# A minibinder against an Actinomycetota GrpB family protein

The target was a GrpB family protein from Actinomycetota.

Target sequence: MDEPARYPVDGLVAYDDTWPSQFEAARGGLVAVLGPAWTVEHIGSTAVPGLLAKPVIDLAVRIAPDAALAAYDDALASAGWLQVGSSVSSHGVRMRLEGAVRTHIAHFFPAEAWDTAHQHLFVAWLRAHDEDRRRYAELKQTLWADGTWGRTYTAAKGAFVQEVVDRARADLGLPPVSVADKP

Starting binder sequence: QEDDEEEIEEMMEEIEAQIDEEQERAEQTDDEEEREEVREEIAQLQIELIQYLEKDGFIFSFI

Co-folded model of the target and the binder:
């Protein structure tokens, strides 16, 4: 039976060795628009070698000191980075798509929050801790096999992500933070 | 909440179908002006799709 999948249009795939180069291409494009003072890092599951993931490149972008993200709205839109949500000059999310398929999500952070942003702490932890990486892969496979996606998928992952970020921050002597996106 | 999720999914499927239709139109024409019109329409549909993706929680990747 060759029925196409319902929504979402992208599913979990094995780690793709080209994801790092896809990230680098996107980073180069962002730096060309924003300038070299804007740091861009690979985050999300595609940044963890060997980890199955939805094939969406997540990027963390540190807003340059003294810059306002809103000043770059037109340039980002012209480069194909579509605004997500009704916010946000001070923090933002932008997305690229090919057709209806998400290909990239960029997460913009104030510079003062950069060194402790939970998104790259999570990636660093999974790169360094095989057991937790394996646990995450199994969780995602279970959720996918159960037909869980959308808000339910995000919520179910949230507890695991919170657990790992709590460990990573405790290891650095930092107070805990919530990893949940605001409603 | 469950009502919102079902409605959101239906709207996303409709938008996806429209994007697919536009992509097929672009593949079937040799008119550069029509291809440019299609790219603009797809961009507009993508903007609409993102609004629903946000509502359904697909945007918020916990990495």
């Amino acid at each position: 039976m060759d029925e196409p999948a319902r929504y979402p249009v992208d599913g979990l795939v094995a780690y793709d060795d080209t994801w790092p180069s896809q990230f680098e291409a996107a980073r180069g494009g962002l730096v060309a628009v924003l300038g070299p003072a804007w740091t861009v890092e690979h985050i999300g599951s595609t940044a963890v070698p060997g980890l199955l993931a939805k094939p969406v490149i997540d990027l963390a972008v540190r807003i340059a000191p003294d810059a306002a993200l809103a000043a770059y709205d037109d340039a980002l839109a012209s480069a194909g980075w579509l605004q997500v949500g009704s916010s946000v000059s001070s923090h933002g999310v932008r997305m690229r798509l090919e057709g209806a398929v998400r290909t990239h999500i960029a997460h913009f952070f104030p510079a003062e929050a950069w060194d402790t942003a939970h998104q790259h702490l999570f990636v660093a932890w999974l790169r360094a801790h095989d057991e937790d990486r394996r646990r995450y892969a199994e969780l995602k496979q279970t959720l996918w096999a159960d037909g869980t996606w959308g808000r339910t998928y995000t919520a179910a992952k949230g507890a695991f992500v919170q657990e790992v970020v709590d460990r990573a921050r405790a290891d650095l002597g930092l107070p805990p933070v919530s990893v949940a996106d605001k409603p | 909440q469950e009502d919102d999720e079902e409605e959101i999914e239906e709207m996303m499927e409709e938008i996806e179908a429209q994007i697919d239709e536009e992509q097929e139109r672009a593949e079937q024409t040799d008119d550069e002006e029509e291809r440019e019109e299609v790219r603009e329409e797809i961009a507009q549909l993508q903007i609409e799709l993102i609004q629903y993706l946000e509502k359904d929680g697909f945007i918020f990747s916990f990495i």

All structures and binding effects described here were computed, and none was measured experimentally.

## The helices and the C-terminal tail

The first design combined Ile50Met, Phe58Tyr and Ser61Glu, and was predicted to impair binding. In the binder's second helix, Met50 covered the same hydrophobic patch as isoleucine, formed by target Leu82, Val84, Met95 and Leu97. In the tail, Tyr58 traded phenylalanine's contacts with target Pro8, Trp149 and Gly150 for one with Tyr7. Glu61 exchanged a hydrogen bond to target Asp58 for salt bridges with Lys54 and Arg102. These bridges looked useful, so the contacts gave no clear explanation, and the starting binder remained the parent sequence.

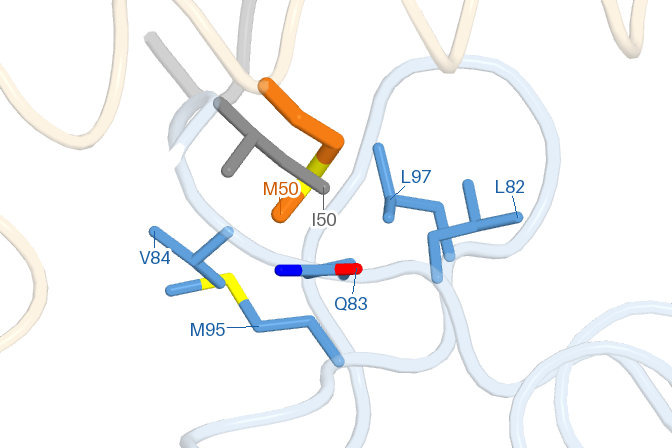
Ile50Met beside target Leu82, Val84, Met95 and Leu97, with the old side chain in gray, the new one in orange and target residues in blue. Only one of the repeated predictions is pictured each time, with dashes for its possible hydrogen bonds; only those that persist from model to model count as bonds in the text.

Gln46Val with Ile63Thr was disfavored by the calculation. Binder Gln46 had hydrogen-bonded to the backbone of target Gly99, which a valine side chain cannot do. The terminal Ile63 had rested against target Ile43, Gly44, Gln119 and Phe122. The smaller threonine kept only Phe122 among these, although its backbone gained a bond to Ser45. The binder shifted, perhaps because both sites held it less securely.

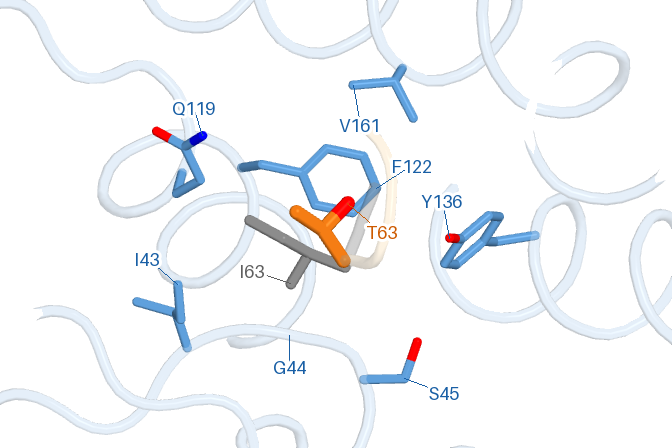
Ile63Thr with target Ile43, Gly44, Ser45, Gln119, Phe122 and Tyr136.

A large loss of binding was predicted for Glu5Leu, Glu54Tyr and Lys55Tyr together. Leu5, in the first helix, found a contact with target Trp149, while position 55 still only grazed Arg151. Tyr54 lost glutamate's hydrogen bond to the backbone of target Gly85 and found no stable partner. The binder moved, breaking the backbone bonds from its Asp56 to target Arg151 and from its Phe58 to target Arg102. These losses probably outweighed the new packing.

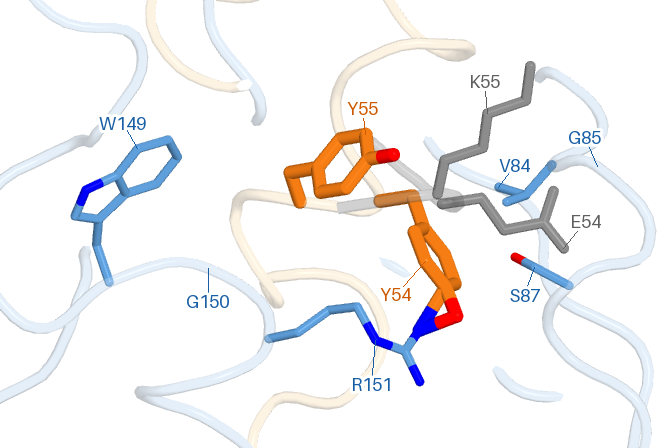
Glu54Tyr and Lys55Tyr with target Val84, Gly85, Ser87, Trp149 and Arg151.

## The tail and its charged surroundings

The design carrying Met12Ile, Ser61Asp and Phe62Asn was predicted to improve binding. Ile12 gave up methionine's contact with target Tyr7. Asp61 replaced serine's bond to target Asp58 with salt bridges to Lys54 and Arg102, packing against Tyr153 and a backbone bond to Lys157. Asn62 left phenylalanine's partner, target Val161, and hydrogen-bonded to Asp58 and the Val56 backbone. Short polar side chains seemed to suit this charged region, though no single substitution could be credited. All three were carried forward in the new parent sequence.

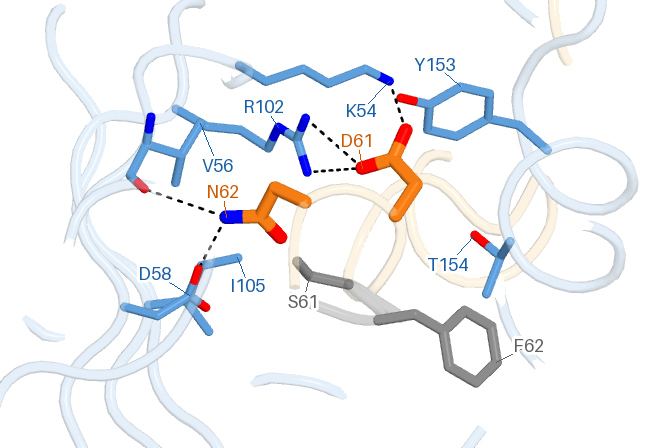
Phe62Asn and Ser61Asp near target Lys54, Val56, Asp58, Arg102 and Tyr153, with the old binder laid onto the new pose.

The calculation disfavored the next combination, Ile59Gln, Asp61Glu and Asn62Ser. Polar Gln59 abandoned isoleucine's packing on target Val84 and Met95. Glu61 paired with target Lys157 instead of Lys54 and Arg102, and Ser62 moved from Val56 and Asp58 to His107 and Gln119. The binder also shifted and lost backbone bonds to target Arg151 and Arg102. Even conservative substitutions may have altered the reach of the side chains enough to disturb the tail.

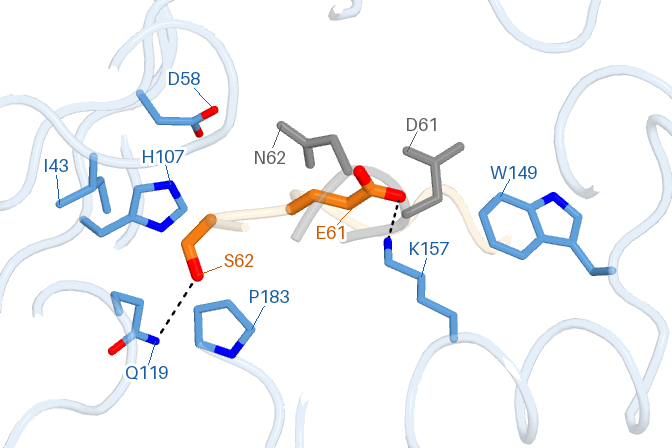
Asp61Glu and Asn62Ser near target Asp58, His107, Gln119 and Lys157, with the old binder laid onto the new pose.

Gln23Glu with Phe58Ala left predicted binding essentially unchanged. Binder position 23 lay at the edge of the interface, brushing target Gly99 in both forms. Ala58 lost the ring's contact with target Gly150 but kept the backbone bond to Arg102, suggesting that the ring was dispensable. The parent sequence was retained.

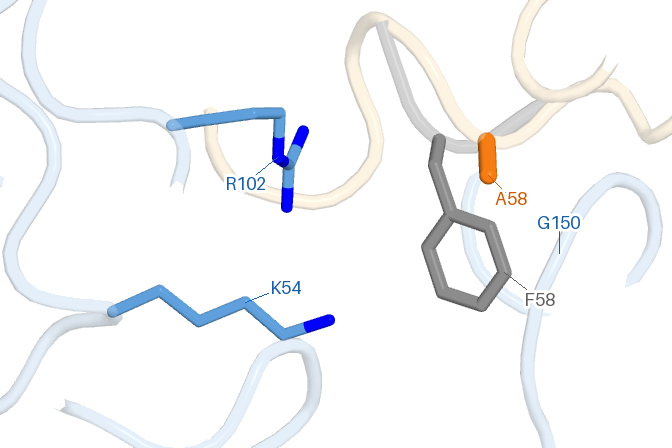
Phe58Ala with target Lys54, Arg102 and Gly150.

For Gly57Asp and Phe60Thr, the calculation showed little difference from the parent sequence. Where glycine had made only glancing contact, Asp57 packed against target Arg151 and Thr154 and formed a salt bridge with Lys182. Thr60 gave up phenylalanine's packing on target Val93, His107 and Pro183. The gain and loss may have cancelled, or neither may have mattered much. Neither substitution was kept.

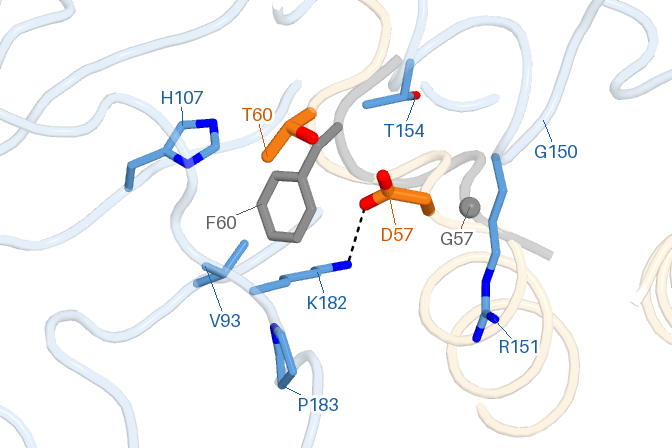
Phe60Thr and Gly57Asp with target Val93, His107, Arg151, Thr154, Lys182 and Pro183.

Glu54Arg, Gly57Glu and Asp61Pro were predicted to impair binding severely. Arg54 lost the bond to target Gly85. Glu57 reached target Arg102, but also brought its negative charge close to Asp10. Pro61 lay against target Ile105 and His107, with no charge to maintain aspartate's salt bridges. The binder shifted and its backbone bonds to target Arg151 and Arg102 broke. Lost pairing, repulsion and proline's restricted backbone could all have contributed.

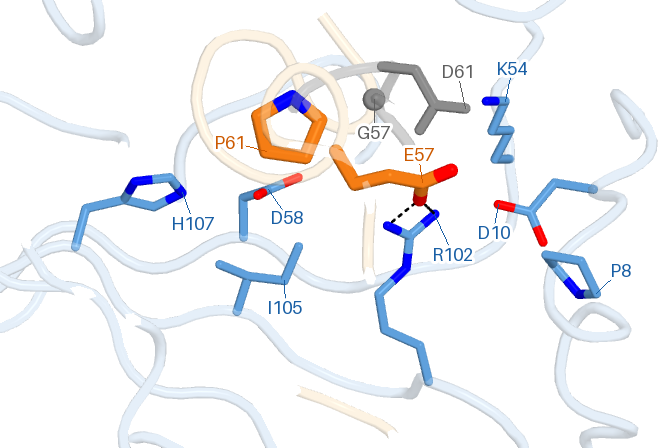
Asp61Pro and Gly57Glu with target Asp10, Lys54, Arg102, Ile105 and His107.

Pairing Leu49Arg with Ile63His was strongly disfavored. In the parent sequence, Leu49 packed on target Ala100, and the backbone of Ile63 bonded to target Ser45. The variant could not be placed reliably on the target, so its contacts were unknown. Replacing aliphatic side chains with charged or polar ones may have been costly at either site.

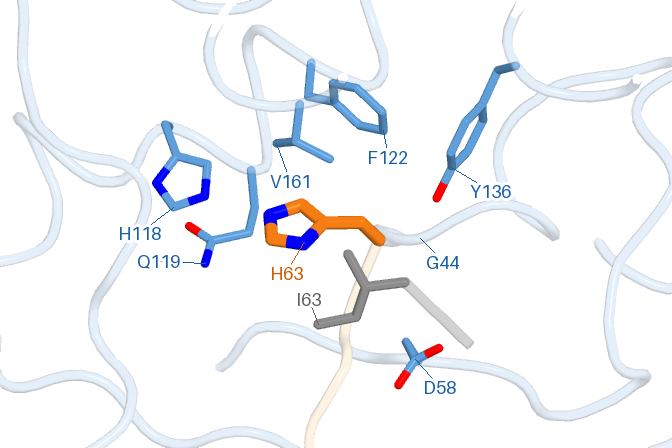
Ile63His with target Gly44, Asp58, Gln119, Phe122 and Tyr136.

Phe58Ala returned alongside Phe60Asn, and the calculation favored this design. Ala58 kept its backbone bond to target Arg102 and now also packed against that residue. Asn60 exchanged the ring's contacts with target Val93, His107 and Pro183 for one with Lys182. Nearby, binder Leu53 reached target Met95, binder Ile59 reached Val93, and binder Asn62 formed a backbone bond with Ser45. Removing both rings may have let the tail settle more closely. Since Phe58Ala had been neutral with Gln23Glu, the benefit might have come from Asn60 or from the combination. Both substitutions entered the parent sequence.

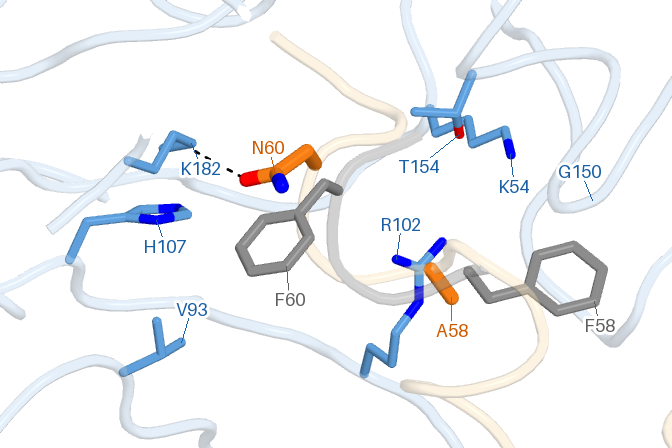
Phe58Ala and Phe60Asn with target Val93, Arg102, His107, Gly150 and Lys182.

## The helix faces and the tail anchors

Predicted binding fell sharply with Glu16Leu, Glu54Leu and Ala58Gln. Leu16 added target Arg6 and Tyr7 to its contact with Ala100, and Gln58 hydrogen-bonded to Tyr7. Leu54 packed on target Val84, Gly85 and Ser87 but could not supply glutamate's hydrogen bond. Binder Asp61 also lost its salt bridge with target Arg102. The added packing apparently did not make up for the missing polar interactions.

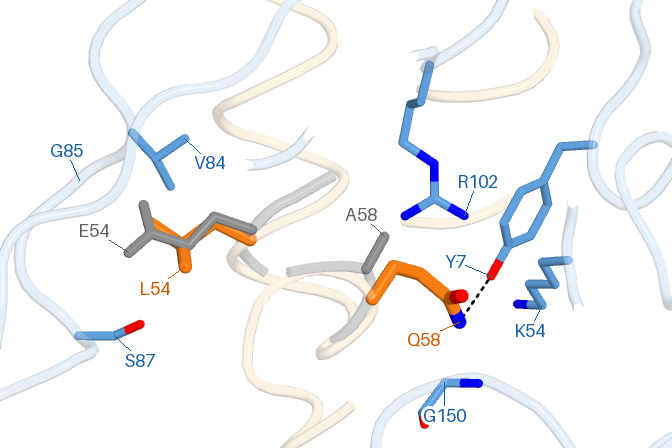
Ala58Gln and Glu54Leu with target Tyr7, Val84, Gly85, Ser87 and Arg102.

The calculation weighed heavily against Ile19Gln, Glu54Gln and Asn60Val. Binder Ile19 had covered target Gly99 and Ala100, Glu54 had bonded to target Gly85, and Asn60 had touched target Lys182. No dependable binding geometry emerged, leaving the cause unresolved. Glutamine can still form hydrogen bonds, so the charge at position 54 or the hydrophobic contact at position 19 may have mattered.

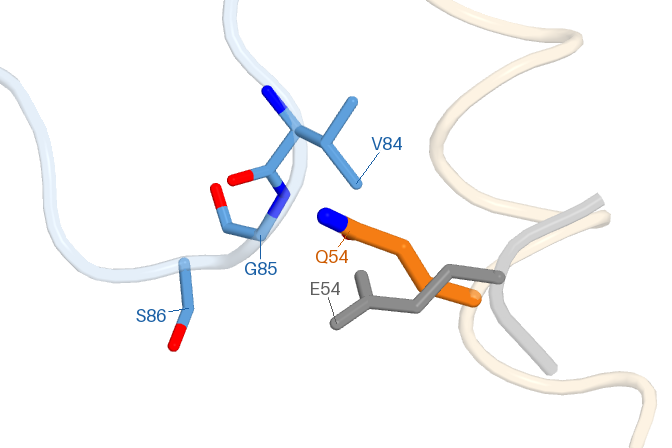
Glu54Gln near target Val84, Gly85 and Ser86, with the variant laid onto the earlier design's pose.

Gln1Met, Glu5Arg and Ile63Leu together were predicted to impair binding greatly. Binder position 1 remained peripheral. In this parent sequence, Glu5 formed a salt bridge with target Arg151 and a hydrogen bond to Thr152. Arg5 lost both and lay against Trp149. Leu63 kept contact with target Phe122 and added Gln119 and Val161, but binder residues 53, 58 and 59 each lost some packing. Charge reversal near target Arg151 was a plausible cause, though the altered shape at position 63 could not be excluded.

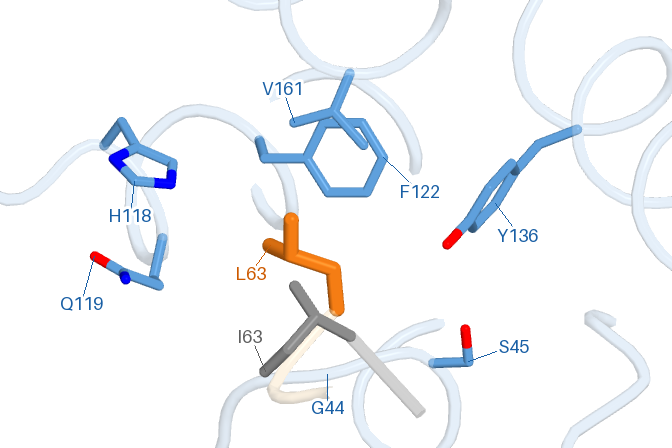
Ile63Leu with target Ser45, Gln119, Phe122, Tyr136 and Val161.

The design with Ile12Val, Glu54Val and Asp56Asn was heavily disfavored. Binder Ile12 and Asp56 had both contacted target Tyr7, with Asp56 also bonding to the Arg151 backbone, while Glu54 had bonded to Gly85. The modelled placement was too uncertain to show what survived. Removing acidic groups from the end of the second helix may have contributed.

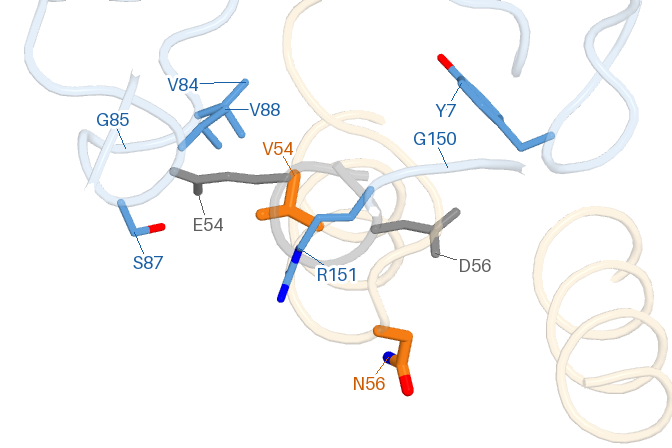
Glu54Val and Asp56Asn with target Tyr7, Val84, Gly85 and Arg151.

Gln46Met with Asp61Gln brought a steep drop in predicted binding. Methionine lacked the amide of binder Gln46, which had bonded to target Gly99. Glutamine lacked the charge of binder Asp61, which had paired with target Lys54 and Arg102. Either loss could have mattered, but the calculation found no trustworthy arrangement of the complex to examine.

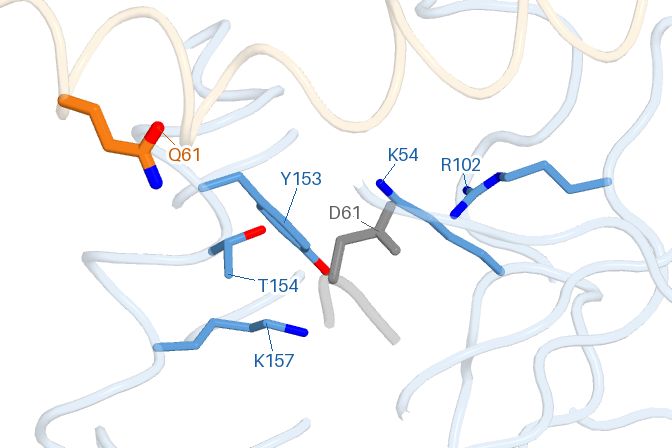
Asp61Gln near target Lys54, Arg102, Tyr153 and Lys157, with the variant laid onto the earlier design's pose.

Glu5Asp, Glu16Ile and Leu53Tyr were predicted to improve binding. Asp5 preserved the salt bridge with target Arg151. Ile16 extended glutamate's contact with target Ala100 to Arg6, Tyr7 and Val9. Tyr53 gave up leucine's contact with target Met95, but still packed on Tyr7 and Arg102 and added a hydrogen bond to the Ala100 backbone. The gain may have come from covering this surface more fully while keeping the charge pair. Leu16 had made similar contacts in a disfavored design, so packing there was no guarantee. All three substitutions were kept.

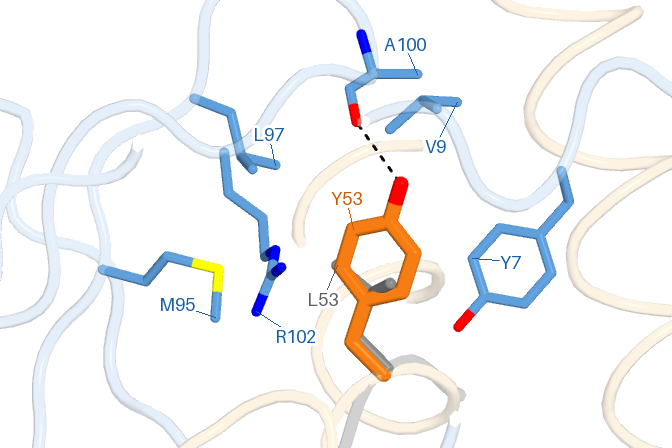
Leu53Tyr with target Tyr7, Val9, Met95, Leu97, Ala100 and Arg102.

## The whole interface

This last design was the best overall, with a confidently modelled interface and far better predicted binding than the starting binder. It carried Glu5Asp, Met12Ile, Glu16Ile, Leu53Tyr, Phe58Ala, Phe60Asn, Ser61Asp and Phe62Asn.

Final binder sequence: QEDDDEEIEEMIEEIIAQIDEEQERAEQTDDEEEREEVREEIAQLQIELIQYYEKDGAINDNI

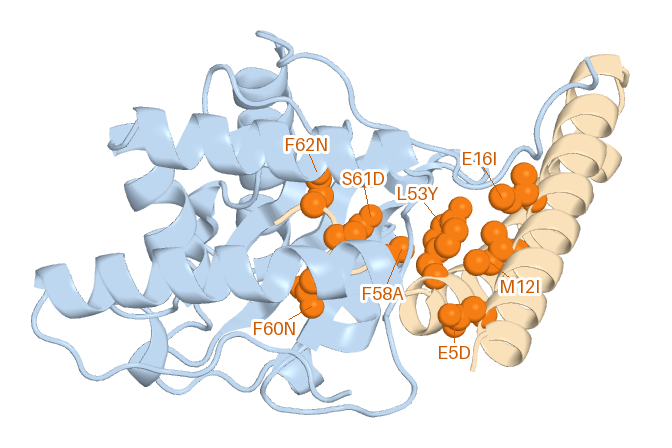
The final complex, with the target in pale blue, the binder in pale orange and side chains that differ from the start as orange spheres.

Because substitutions were always made in groups, the preferences at individual positions remained inferences. On the helices, the predictions favored aliphatic side chains at binder positions 16, 19, 49 and 50, covering the target from Tyr7 and Ala100 to the Leu82, Val84, Met95 and Leu97 patch. They also favored an acid at position 5 facing target Arg151, and hydrogen bonds from binder Gln46 and Tyr53 to the backbone of the target's Gly99–Ala100 loop. Every design that replaced binder Glu54 was strongly disfavored. Its bond to target Gly85 was absent from the final model, however, where binder Gln51 bonded there instead, so that bond alone may not explain the preference.

In the tail, the predictions favored small Ala58, polar Asn60 and Asn62, and a short acid, Asp61, paired with target Lys54 and Arg102. They retained binder Ile59 against target Val84 and Val93, and binder Ile63 against target Phe122. They weighed against designs that removed the acid at binder position 5, replaced Gln46, Glu54, Asp61 or Ile63, or displaced the backbone bonds to target Arg102 and Arg151.